# Substitutions in an antibody Fv against an Lrp/AsnC ligand binding domain

The binder, an antibody Fv, covered a helix and a neighbouring strand of the Lrp/AsnC ligand binding domain-containing protein from Actinoallomurus. All structures and binding changes described here were computational predictions, not measurements.

Target sequence: MATVSTKSDRTTVIEALVRIRMADQVPPEPFETWLRDRPAVRGVWSLSGDCDYEIRLTTASLDELTAELRALRHQGVEQTNTCLLLREIF

Starting design: VH: EVKLVESGGGLVQPGGSLRLSCATSGFTFDKAIMAWVRQPPGKALEWLAFIGTGSNGDTTDYSASVKGRFTISRDNSQSILYLQMNTLRAEDSATYYCARAISLFFALEYWGQGTLVTVSA VL: QVLMTQTPLSLPVSLGDQASISCRSSQSAYDEIVGNALEWYLQKPGQSPKLLIYKASERASGVPDRFSGSGSGTDFTLKISRVEAEDLGVYYCFQNTVQYSTFGGGTKLEIK

A model of the two together, with the target as the first chain:
């Protein structure tokens, strides 16, 4: 399902983009610090509009991806929306 | 045969601490997603925590009712799951179950027999 | 967060009857990675819970085909086509998405 590259030669990689809306009145700094400490988090962007962040997650499996998504839910996150990256076109 | 055995329950005073253990066998523990669930006497089940695996360490997830007070952890070399419970309250009195989840779906496929925790002055 | 409402609270049956148990969630149980993440568990008297159904309709290993799950979104049903004595106990639904993990209050299946 996800974009898969076995390197190792080749390592299989699952990548996802996650849109995040924070609960009202949650300060951003603890959450941003927590994200910085998570090795699976490979990018963080603050957004305009109806979501507060987009993050890029890179994991070795869907199991790891779902575990990372579950870890978000108690960090002041109200809602997430996740898309798997299937292939890079450019 | 998958086997899960909880231990470490007992009587504890409010504000106290207790560590539960779940000894496991019959499966590859270091790749398993594990959970703790509790059930107060005569009441419904309540999920407490998951611990998964990851390339850079285990991921953990907690219910709001225990976050900050309870810590799920694992010792992969001994195949033991732990629940460290601090700042215990009377409402934490329950039977505590460990469980192994199905990968990806986190459904709780195998359960231990439970260990009783009573928080009473 | 999420309210999981099971009906009925108690379901008296005769052995051999069909039984139907409802679970309603205040938030959708649809998960964009795994689909409808709704599970059913049976807890027999004095025993640990046992997984019956996950993904709303998938039977766990060893679960007889007289158990079937259905539904999507916020409304789910567990049906037992012919109740046997070993089926008696308390049934719990469990919404288990990446956003919410919440058990219902239980439905007791018991003999009339």
């Amino acid at each position: 399902m996800a974009t898969v590259s076995t390197k190792s030669d080749r390592t299989t990689v699952i990548e996802a983009l996650v849109r995040i809306r924070m609960a009202d009145q949650v300060p951003p700094e603890p959450f941003e610090t927590w994200l910085r400490d998570r090795p699976a988090v490979r990018g963080v962007w603050s957004l305009s509009g109806d979501c507060d962040y987009e993050i890029r997650l890179t994991t070795a499996s869907l199991d790891e991806l779902t575990a990372e998504l579950r870890a978000l839910r108690h960090q002041g996150v109200e809602q997430t929306n996740t898309c798997l990256l299937l292939r890079e076109i450019f | 045969e998958v086997k899960l055995v909880e231990s470490g329950g007992g009587l504890v005073q409010p504000g106290g601490s207790l560590r539960l253990s779940c000894a496991t066998s019959g499966f590859t523990f270091d790749k398993a997603i594990m959970a703790w669930v509790r059930q107060p006497p005569g009441k419904a089940l309540e999920w407490l925590a998951f611990i998964g695996t990851g390339s850079n360490g285990d991921t953990t997830d907690y219910s709001a009712s225990v976050k900050g007070r309870f810590t799920i952890s694992r010792d992969n070399s001994q195949s033991i799951l732990y629940l460290q419970m601090n700042t215990l309250r009377a409402e934490d009195s329950a039977t505590y179950y460990c469980a192994r989840a199905i990968s990806l779906f986190f459904a709780l496929e195998y359960w231990g027999q439970g260990t009783l925790v009573t928080v009473s002055a | 967060q999420v309210l999981m409402t099971q009906t009925p609270l108690s379901l008296p049956v005769s052995l051999g009857d069909q039984a139907s148990i409802s679970c309603r969630s205040s938030q959708s149980a649809y998960d964009e990675i795994v689909g409808n993440a709704l599970e059913w568990y049976l807890q027999k008297p004095g025993q640990s819970p046992k997984l019956l159904i996950y993904k709303a309709s998938e039977r766990a290993s060893g679960v007889p085909d007289r158990f079937s799950g259905s539904g999507s979104g916020t409304d789910f049903t567990l049906k037992i086509s012919r109740v046997e004595a070993e089926d008696l106990g308390v049934y719990y639904c469990f919404q288990n998405t990446v956003q919410y993990s919440t058990f219902g209050g239980g439905t007791k299946l018991e003999i009339k």

Residues are numbered sequentially along each chain, with binder residues marked heavy or light. Each candidate was made from, and compared with, the parent sequence, meaning the best design up to that point.

## 1. Heavy 104, light 32 and 33

When heavy Leu104→Tyr, light Glu32→Asn and light Ile33→Phe were applied, predicted binding went up. In CDR-L1, light Ile33 had rested on target Thr66, whereas phenylalanine also reached Leu62, Leu65, Leu69, Thr82 and Leu84, plausibly filling a hydrophobic patch between helix and strand. Light Asn32 kept a hydrogen bond to the target Thr82 backbone, and heavy Tyr104 added one from its own backbone to target Thr66. The individual contributions were not separated, and all three substitutions were carried forward.

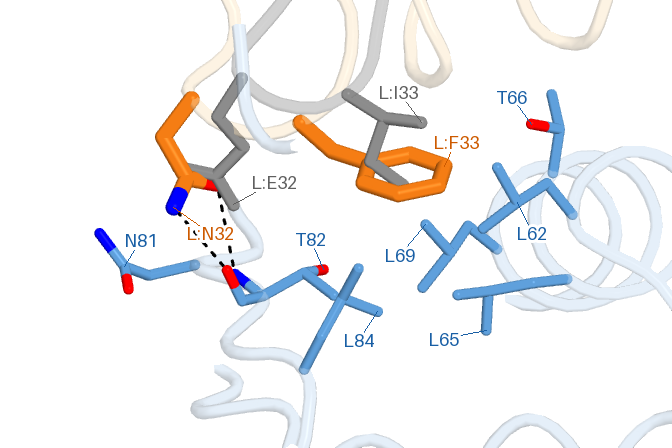
Light Ile33→Phe and Glu32→Asn near target Leu62, Leu65, Leu69 and Thr82, with old side chains gray, new ones orange and target residues blue. Throughout, dashed lines are the polar contacts of just the one model drawn; the description keeps to bonds found in a majority of the models.

## 2. Heavy 56, light 31 and 33

With heavy Asn56→Ser, light Asp31→Pro and light Phe33→Ile, the predicted verdict was a large impairment. Of the ring's target contacts, light Ile33 retained only Thr82, a likely cause. Light Pro31 lost a marginal contact with target Thr80, while heavy Ser56 gained a hydrogen bond to target Glu68.

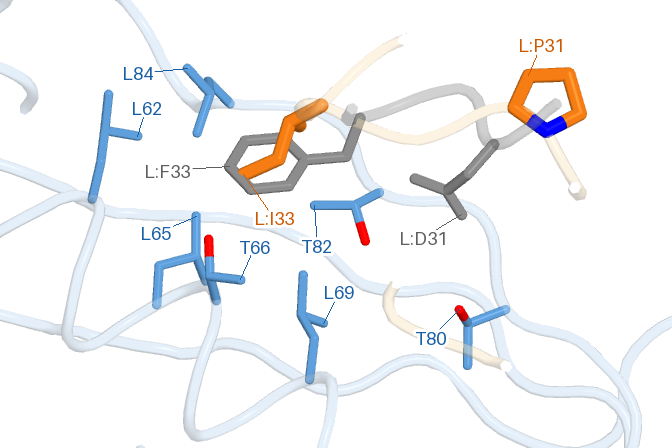
Light Phe33→Ile and Asp31→Pro near target Leu65, Thr80 and Thr82.

## 3. Heavy 106, light 33 and 100

The binder carrying heavy Phe106→Asn, light Phe33→Leu and light Tyr100→Gln underperformed the parent sequence in modelled binding. In CDR-H3, heavy Phe106 had lain across target Asp63, Thr66, Ala67 and Arg70, but asparagine reached only Arg70. Light Leu33 lost target Leu62, Thr66 and Leu69, suggesting that neither smaller residue could replace a ring. Light position 100 remained peripheral.

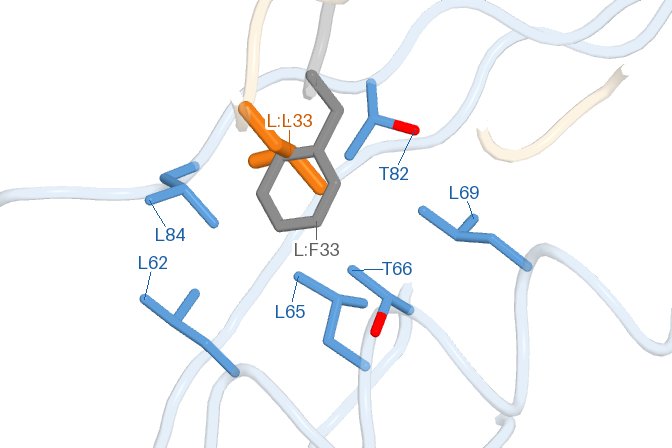
Light Phe33→Leu among target Leu62, Leu65, Thr66 and Leu69.

## 4. Heavy 33 and 106, light 32

The computed effect of heavy Ile33→Tyr, heavy Phe106→Tyr and light Asn32→Leu on binding was strongly negative. Heavy Tyr33 still met target Asp63, but heavy Tyr106 kept only Arg70, perhaps because its hydroxyl fitted poorly against the helix. Light Leu32, lacking a polar side chain, lost the hydrogen bond to the target Thr82 backbone.

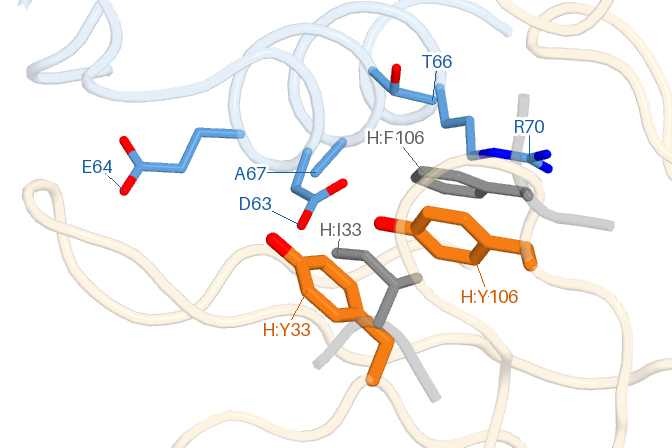
Heavy Phe106→Tyr and Ile33→Tyr near target Asp63, Thr66 and Arg70.

## 5. Light 55 and 98

When light Lys55→Ile and Val98→Phe were applied, predicted binding went down. Light position 55 made no stable target contact in either form. In CDR-L3, light Phe98 added target Thr66 to valine's contacts with Leu69 and Arg70. However, heavy Ile33 and Phe106 lost target Asp63, so the extra bulk may have shifted the heavy chain.

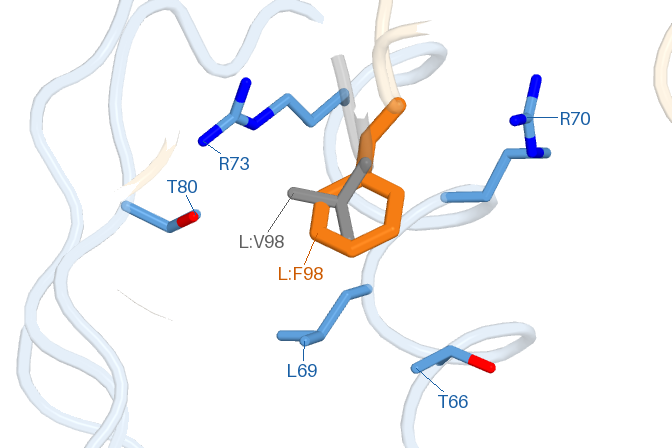
Light Val98→Phe beside target Thr66, Leu69 and Arg70.

## 6. Heavy 52, light 33 and 101

For heavy Gly52→Ser, light Phe33→Gln and light Ser101→Met, the computed verdict was severe impairment. No reliable complex was obtained, leaving the new contacts unknown. The substitutions put a polar amide at the hydrophobic patch, removed the light Ser101 hydroxyl that had bonded to target Arg70, and added a side chain near target Ala67.

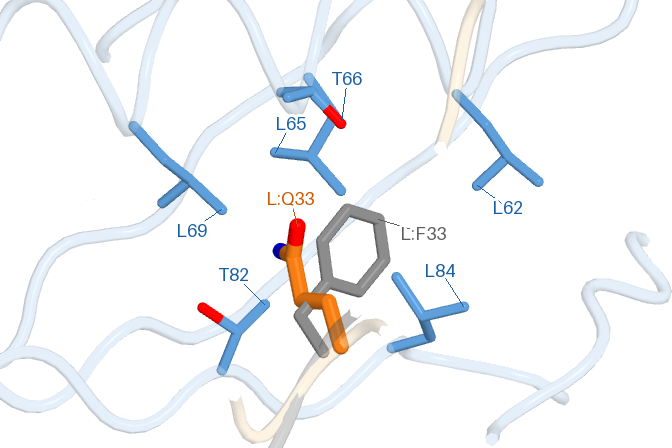
Light Phe33→Gln, laid onto the earlier design's pose, near target Leu62, Leu65 and Leu69.

## 7. Light 32, 97 and 100

The candidate with light Asn32→Asp, Thr97→Phe and Tyr100→His was predicted to bind less well than the parent sequence. Light Asp32 kept the bond to the target Thr82 backbone, and light His100 gained a backbone bond to target His74. Light Phe97 traded a backbone bond to target Arg70 for packing against Leu69, Arg70 and Arg73. The salt bridge from heavy Asp61 to target Arg73 disappeared, possibly outweighing the gains.

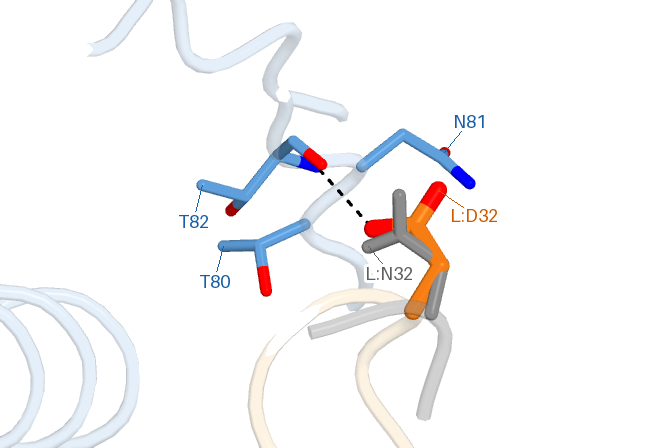
Light Asn32→Asp beside target Thr80, Asn81 and Thr82.

## 8. Heavy 53, light 98

The predicted effect of heavy Thr53→Arg and light Val98→Phe on binding was roughly neutral. Heavy Arg53, like threonine, only grazed the target, forming no salt bridge with nearby Asp63 or Glu64. Light Phe98 again reached target Thr66 while heavy-chain contacts with Asp63 were lost. Neither candidate containing this ring showed a net benefit.

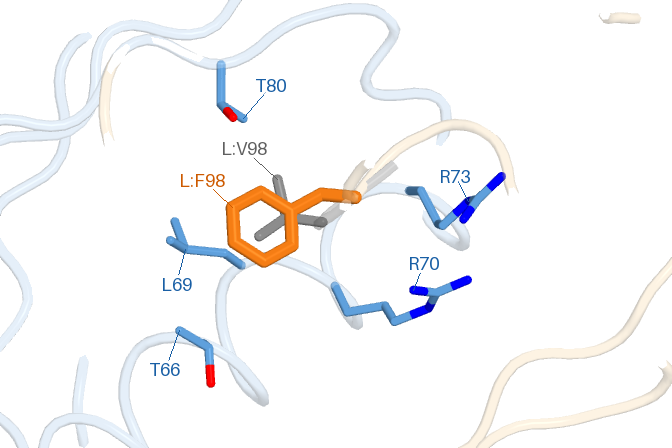
Light Val98→Phe near target Thr66, Leu69 and Arg70.

## 9. Heavy 59 and 104

When heavy Thr59→Ile and Tyr104→Ile were applied, modelled binding stayed about flat, and the parent sequence was retained. Heavy Ile59 replaced a hydrogen bond to target Glu68 with nonpolar contact. Heavy Ile104 kept target Leu62 and the backbone bond to Asp63, though not that to Thr66. An aromatic ring therefore appeared dispensable there, at least in this pairing.

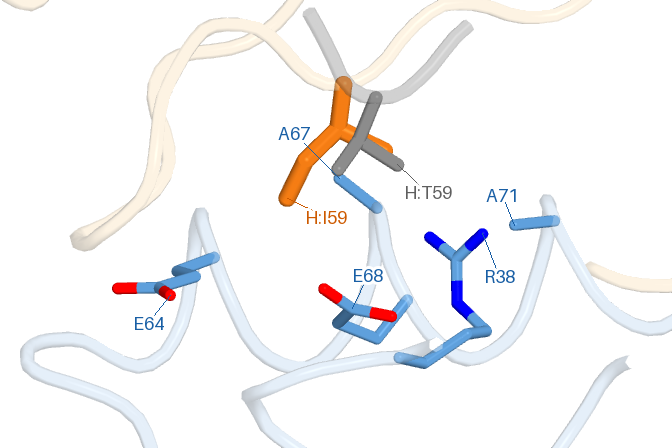
Heavy Thr59→Ile beside target Ala67 and Glu68.

## 10. Light 33 and 100

With light Phe33→Asn and Tyr100→Leu, the predicted verdict was a large impairment. The complex could not be modelled with confidence. Light Tyr100 had only brushed target Arg73, so the likelier cause was replacing light Phe33 with a small polar residue facing the target's leucines.

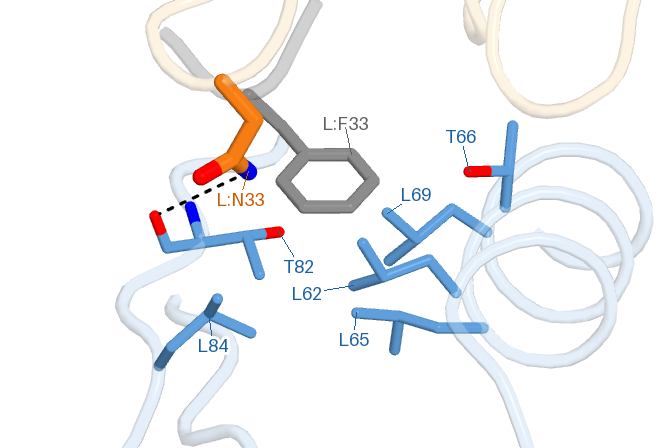
Light Phe33→Asn with target Leu62, Leu65, Leu69 and Leu84.

## 11. Heavy 52 and 106

The binder carrying heavy Gly52→Asp and Phe106→Tyr fell far below the parent sequence in predicted binding. It had no dependable docking arrangement. Aspartate may have brought bulk and negative charge too near the acidic start of the target helix, and tyrosine had reduced packing in candidate 4. Their effects could not be separated.

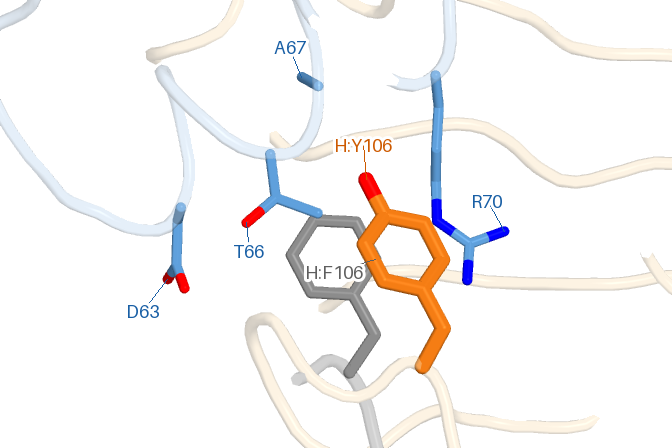
Heavy Phe106→Tyr with target Asp63, Thr66, Ala67 and Arg70.

## 12. Heavy 103, light 101

The computed effect of heavy Ser103→Gly and light Ser101→Thr on binding was positive. Light Thr101 hydrogen-bonded to target Arg70 and Arg73, where serine had reached only Arg70, and light Asn96 gained a bond to Arg70. The added methyl group may have oriented the hydroxyl. Heavy position 103 stayed in marginal contact with target Asp63, so contacts did not explain any role for glycine. Both substitutions entered the parent sequence.

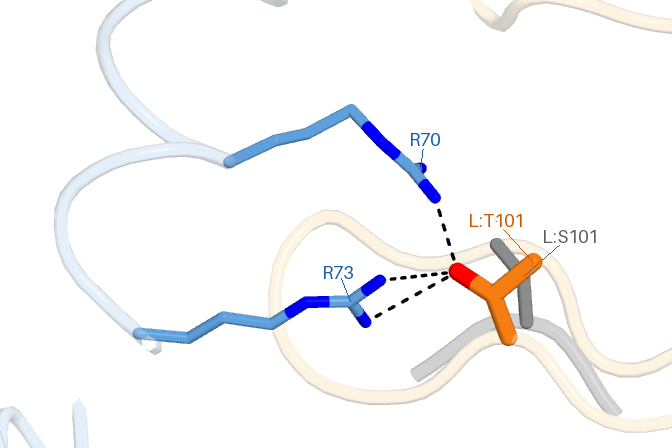
Light Ser101→Thr beside target Arg70 and Arg73.

## 13. Heavy 50 and 104, light 31

When heavy Phe50→Thr, heavy Tyr104→Phe and light Asp31→Phe were applied, predicted binding dropped sharply. No credible pose emerged to show why. Heavy Phe50 had lain against target Arg70, support that threonine was probably too short to supply. The other substitutions removed polar groups near target Leu62 and Thr80.

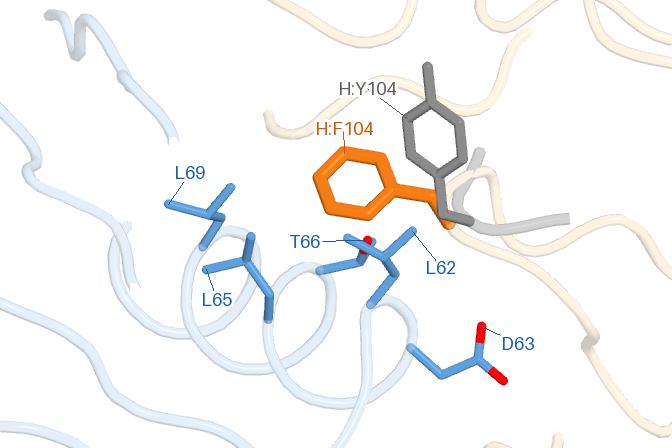
Heavy Tyr104→Phe with target Leu62, Asp63 and Thr66.

## 14. Heavy 52, light 99 and 101

For heavy Gly52→Leu, light Gln99→His and light Thr101→Gln, the modelled verdict was a large impairment. Light His99 lost the hydrogen bond to the target Val77 backbone, and light Gln101 lost that to target Arg70. Heavy Leu52 gained contact with target Ala67 while heavy Thr59 lost Ala67 and Glu68, suggesting crowding in CDR-H2.

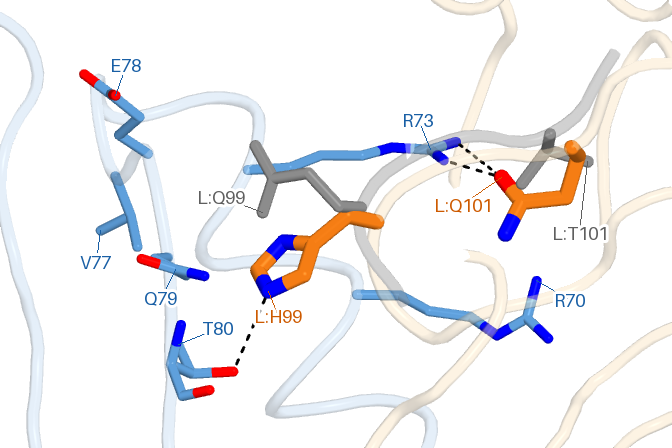
Light Gln99→His and Thr101→Gln near target Arg70, Arg73 and Val77.

## 15. Heavy 104, light 97

The candidate with heavy Tyr104→Phe and light Thr97→Ile was predicted to bind far less well than the parent sequence. Heavy Phe104 kept target Leu62 but lost its backbone bond to Asp63. Light Ile97 gave up the backbone bond to target Arg70 and leaned on Arg73, which lost heavy Trp47 and Asp61 but paired with light Asp31. As in candidate 7, a hydrophobic residue here may have disturbed the network around the arginines.

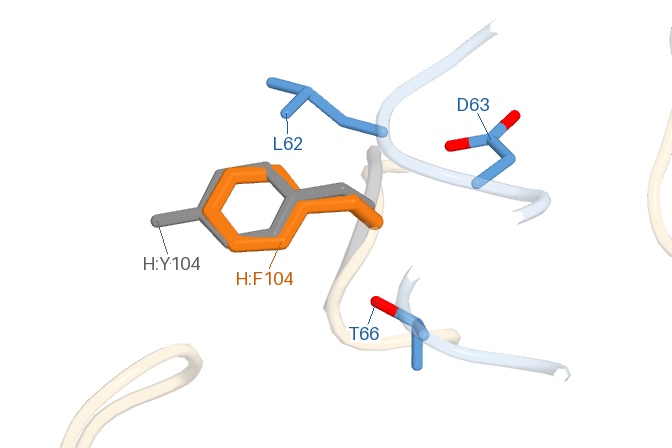
Heavy Tyr104→Phe beside target Leu62, Asp63 and Thr66.

## 16. Heavy 53, 103 and 106

The predicted effect of heavy Thr53→Pro, Gly103→Leu and Phe106→Leu on binding was strongly negative. The binder could not be placed reliably. Proline removed the hydroxyl of heavy Thr53, which in this parent sequence bonded to target Glu64. The leucines added bulk near target Asp63 and replaced the ring spanning the helix, and any of these changes could have contributed.

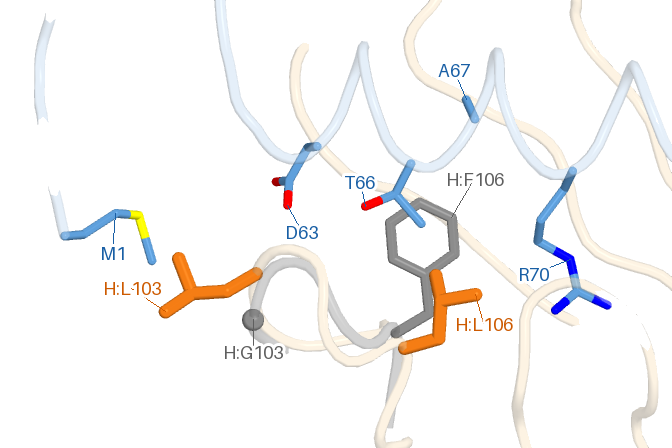
Heavy Phe106→Leu and Gly103→Leu with target Asp63, Thr66, Ala67 and Arg70.

## 17. Light 98 and 100

When light Val98→Ile and Tyr100→Ser were applied, computed binding stayed about level, and neither was kept. Light Ile98 preserved valine's contacts with target Leu69 and Arg70, as expected of a similar branched residue. Light Ser100, like tyrosine, only skimmed target Arg73.

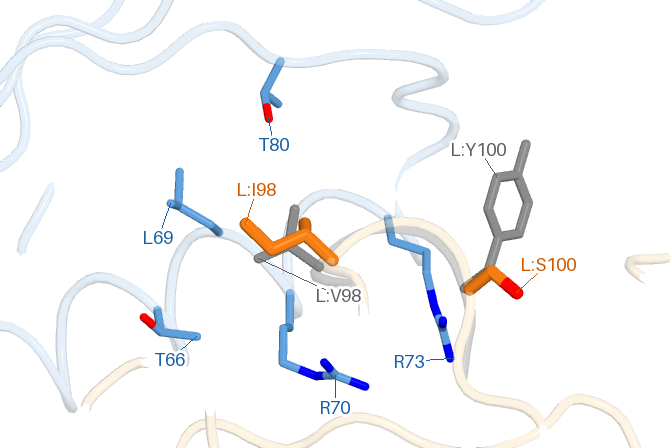
Light Val98→Ile and Tyr100→Ser near target Leu69, Arg70 and Arg73.

## Best design and target preferences

Candidate 12 was best overall, combining heavy Ser103→Gly and Leu104→Tyr with light Glu32→Asn, Ile33→Phe and Ser101→Thr. It was predicted to bind far better than the starting design, with moderate confidence in its interface.

Final design: VH: EVKLVESGGGLVQPGGSLRLSCATSGFTFDKAIMAWVRQPPGKALEWLAFIGTGSNGDTTDYSASVKGRFTISRDNSQSILYLQMNTLRAEDSATYYCARAIGYFFALEYWGQGTLVTVSA VL: QVLMTQTPLSLPVSLGDQASISCRSSQSAYDNFVGNALEWYLQKPGQSPKLLIYKASERASGVPDRFSGSGSGTDFTLKISRVEAEDLGVYYCFQNTVQYTTFGGGTKLEIK

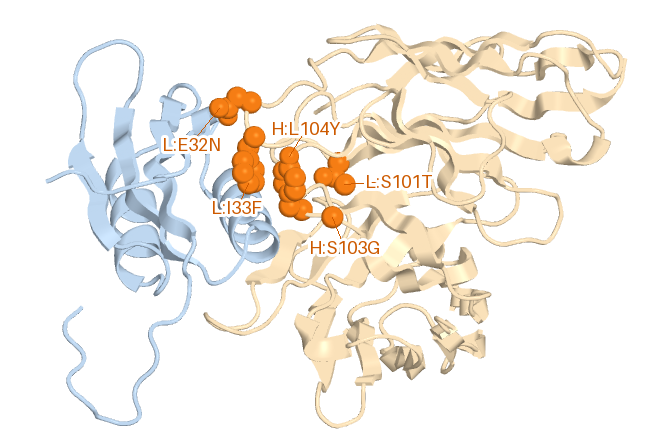
The final complex, with the target pale blue, the binder pale orange and side chains that differ from the start as orange spheres.

Because substitutions were always combined, the preferences at individual positions remained inferences. The predictions favored phenylalanine at light 33, over target Leu62, Leu65 and Leu69, and at heavy 106, along the helix from Asp63 to Arg70. Every candidate replacing either ring fared worse.

Target Arg70 and Arg73 appeared to want acidic and hydrogen-bonding partners, supplied by heavy Asp61 and light Asn96, Thr97, Gln99 and Thr101, with heavy Phe50 and Trp47 lying alongside. Light Asn32 suited the exposed backbone of target Thr82. Valine or isoleucine sufficed at light 98, and light 100 seemed to contribute little.

The predictions disfavored any side chain tried at heavy Gly52, hydrophobic replacements for light Thr97, and long side chains at light 101. At heavy 104 they favored tyrosine or isoleucine, which kept the backbone bond to target Asp63, over phenylalanine.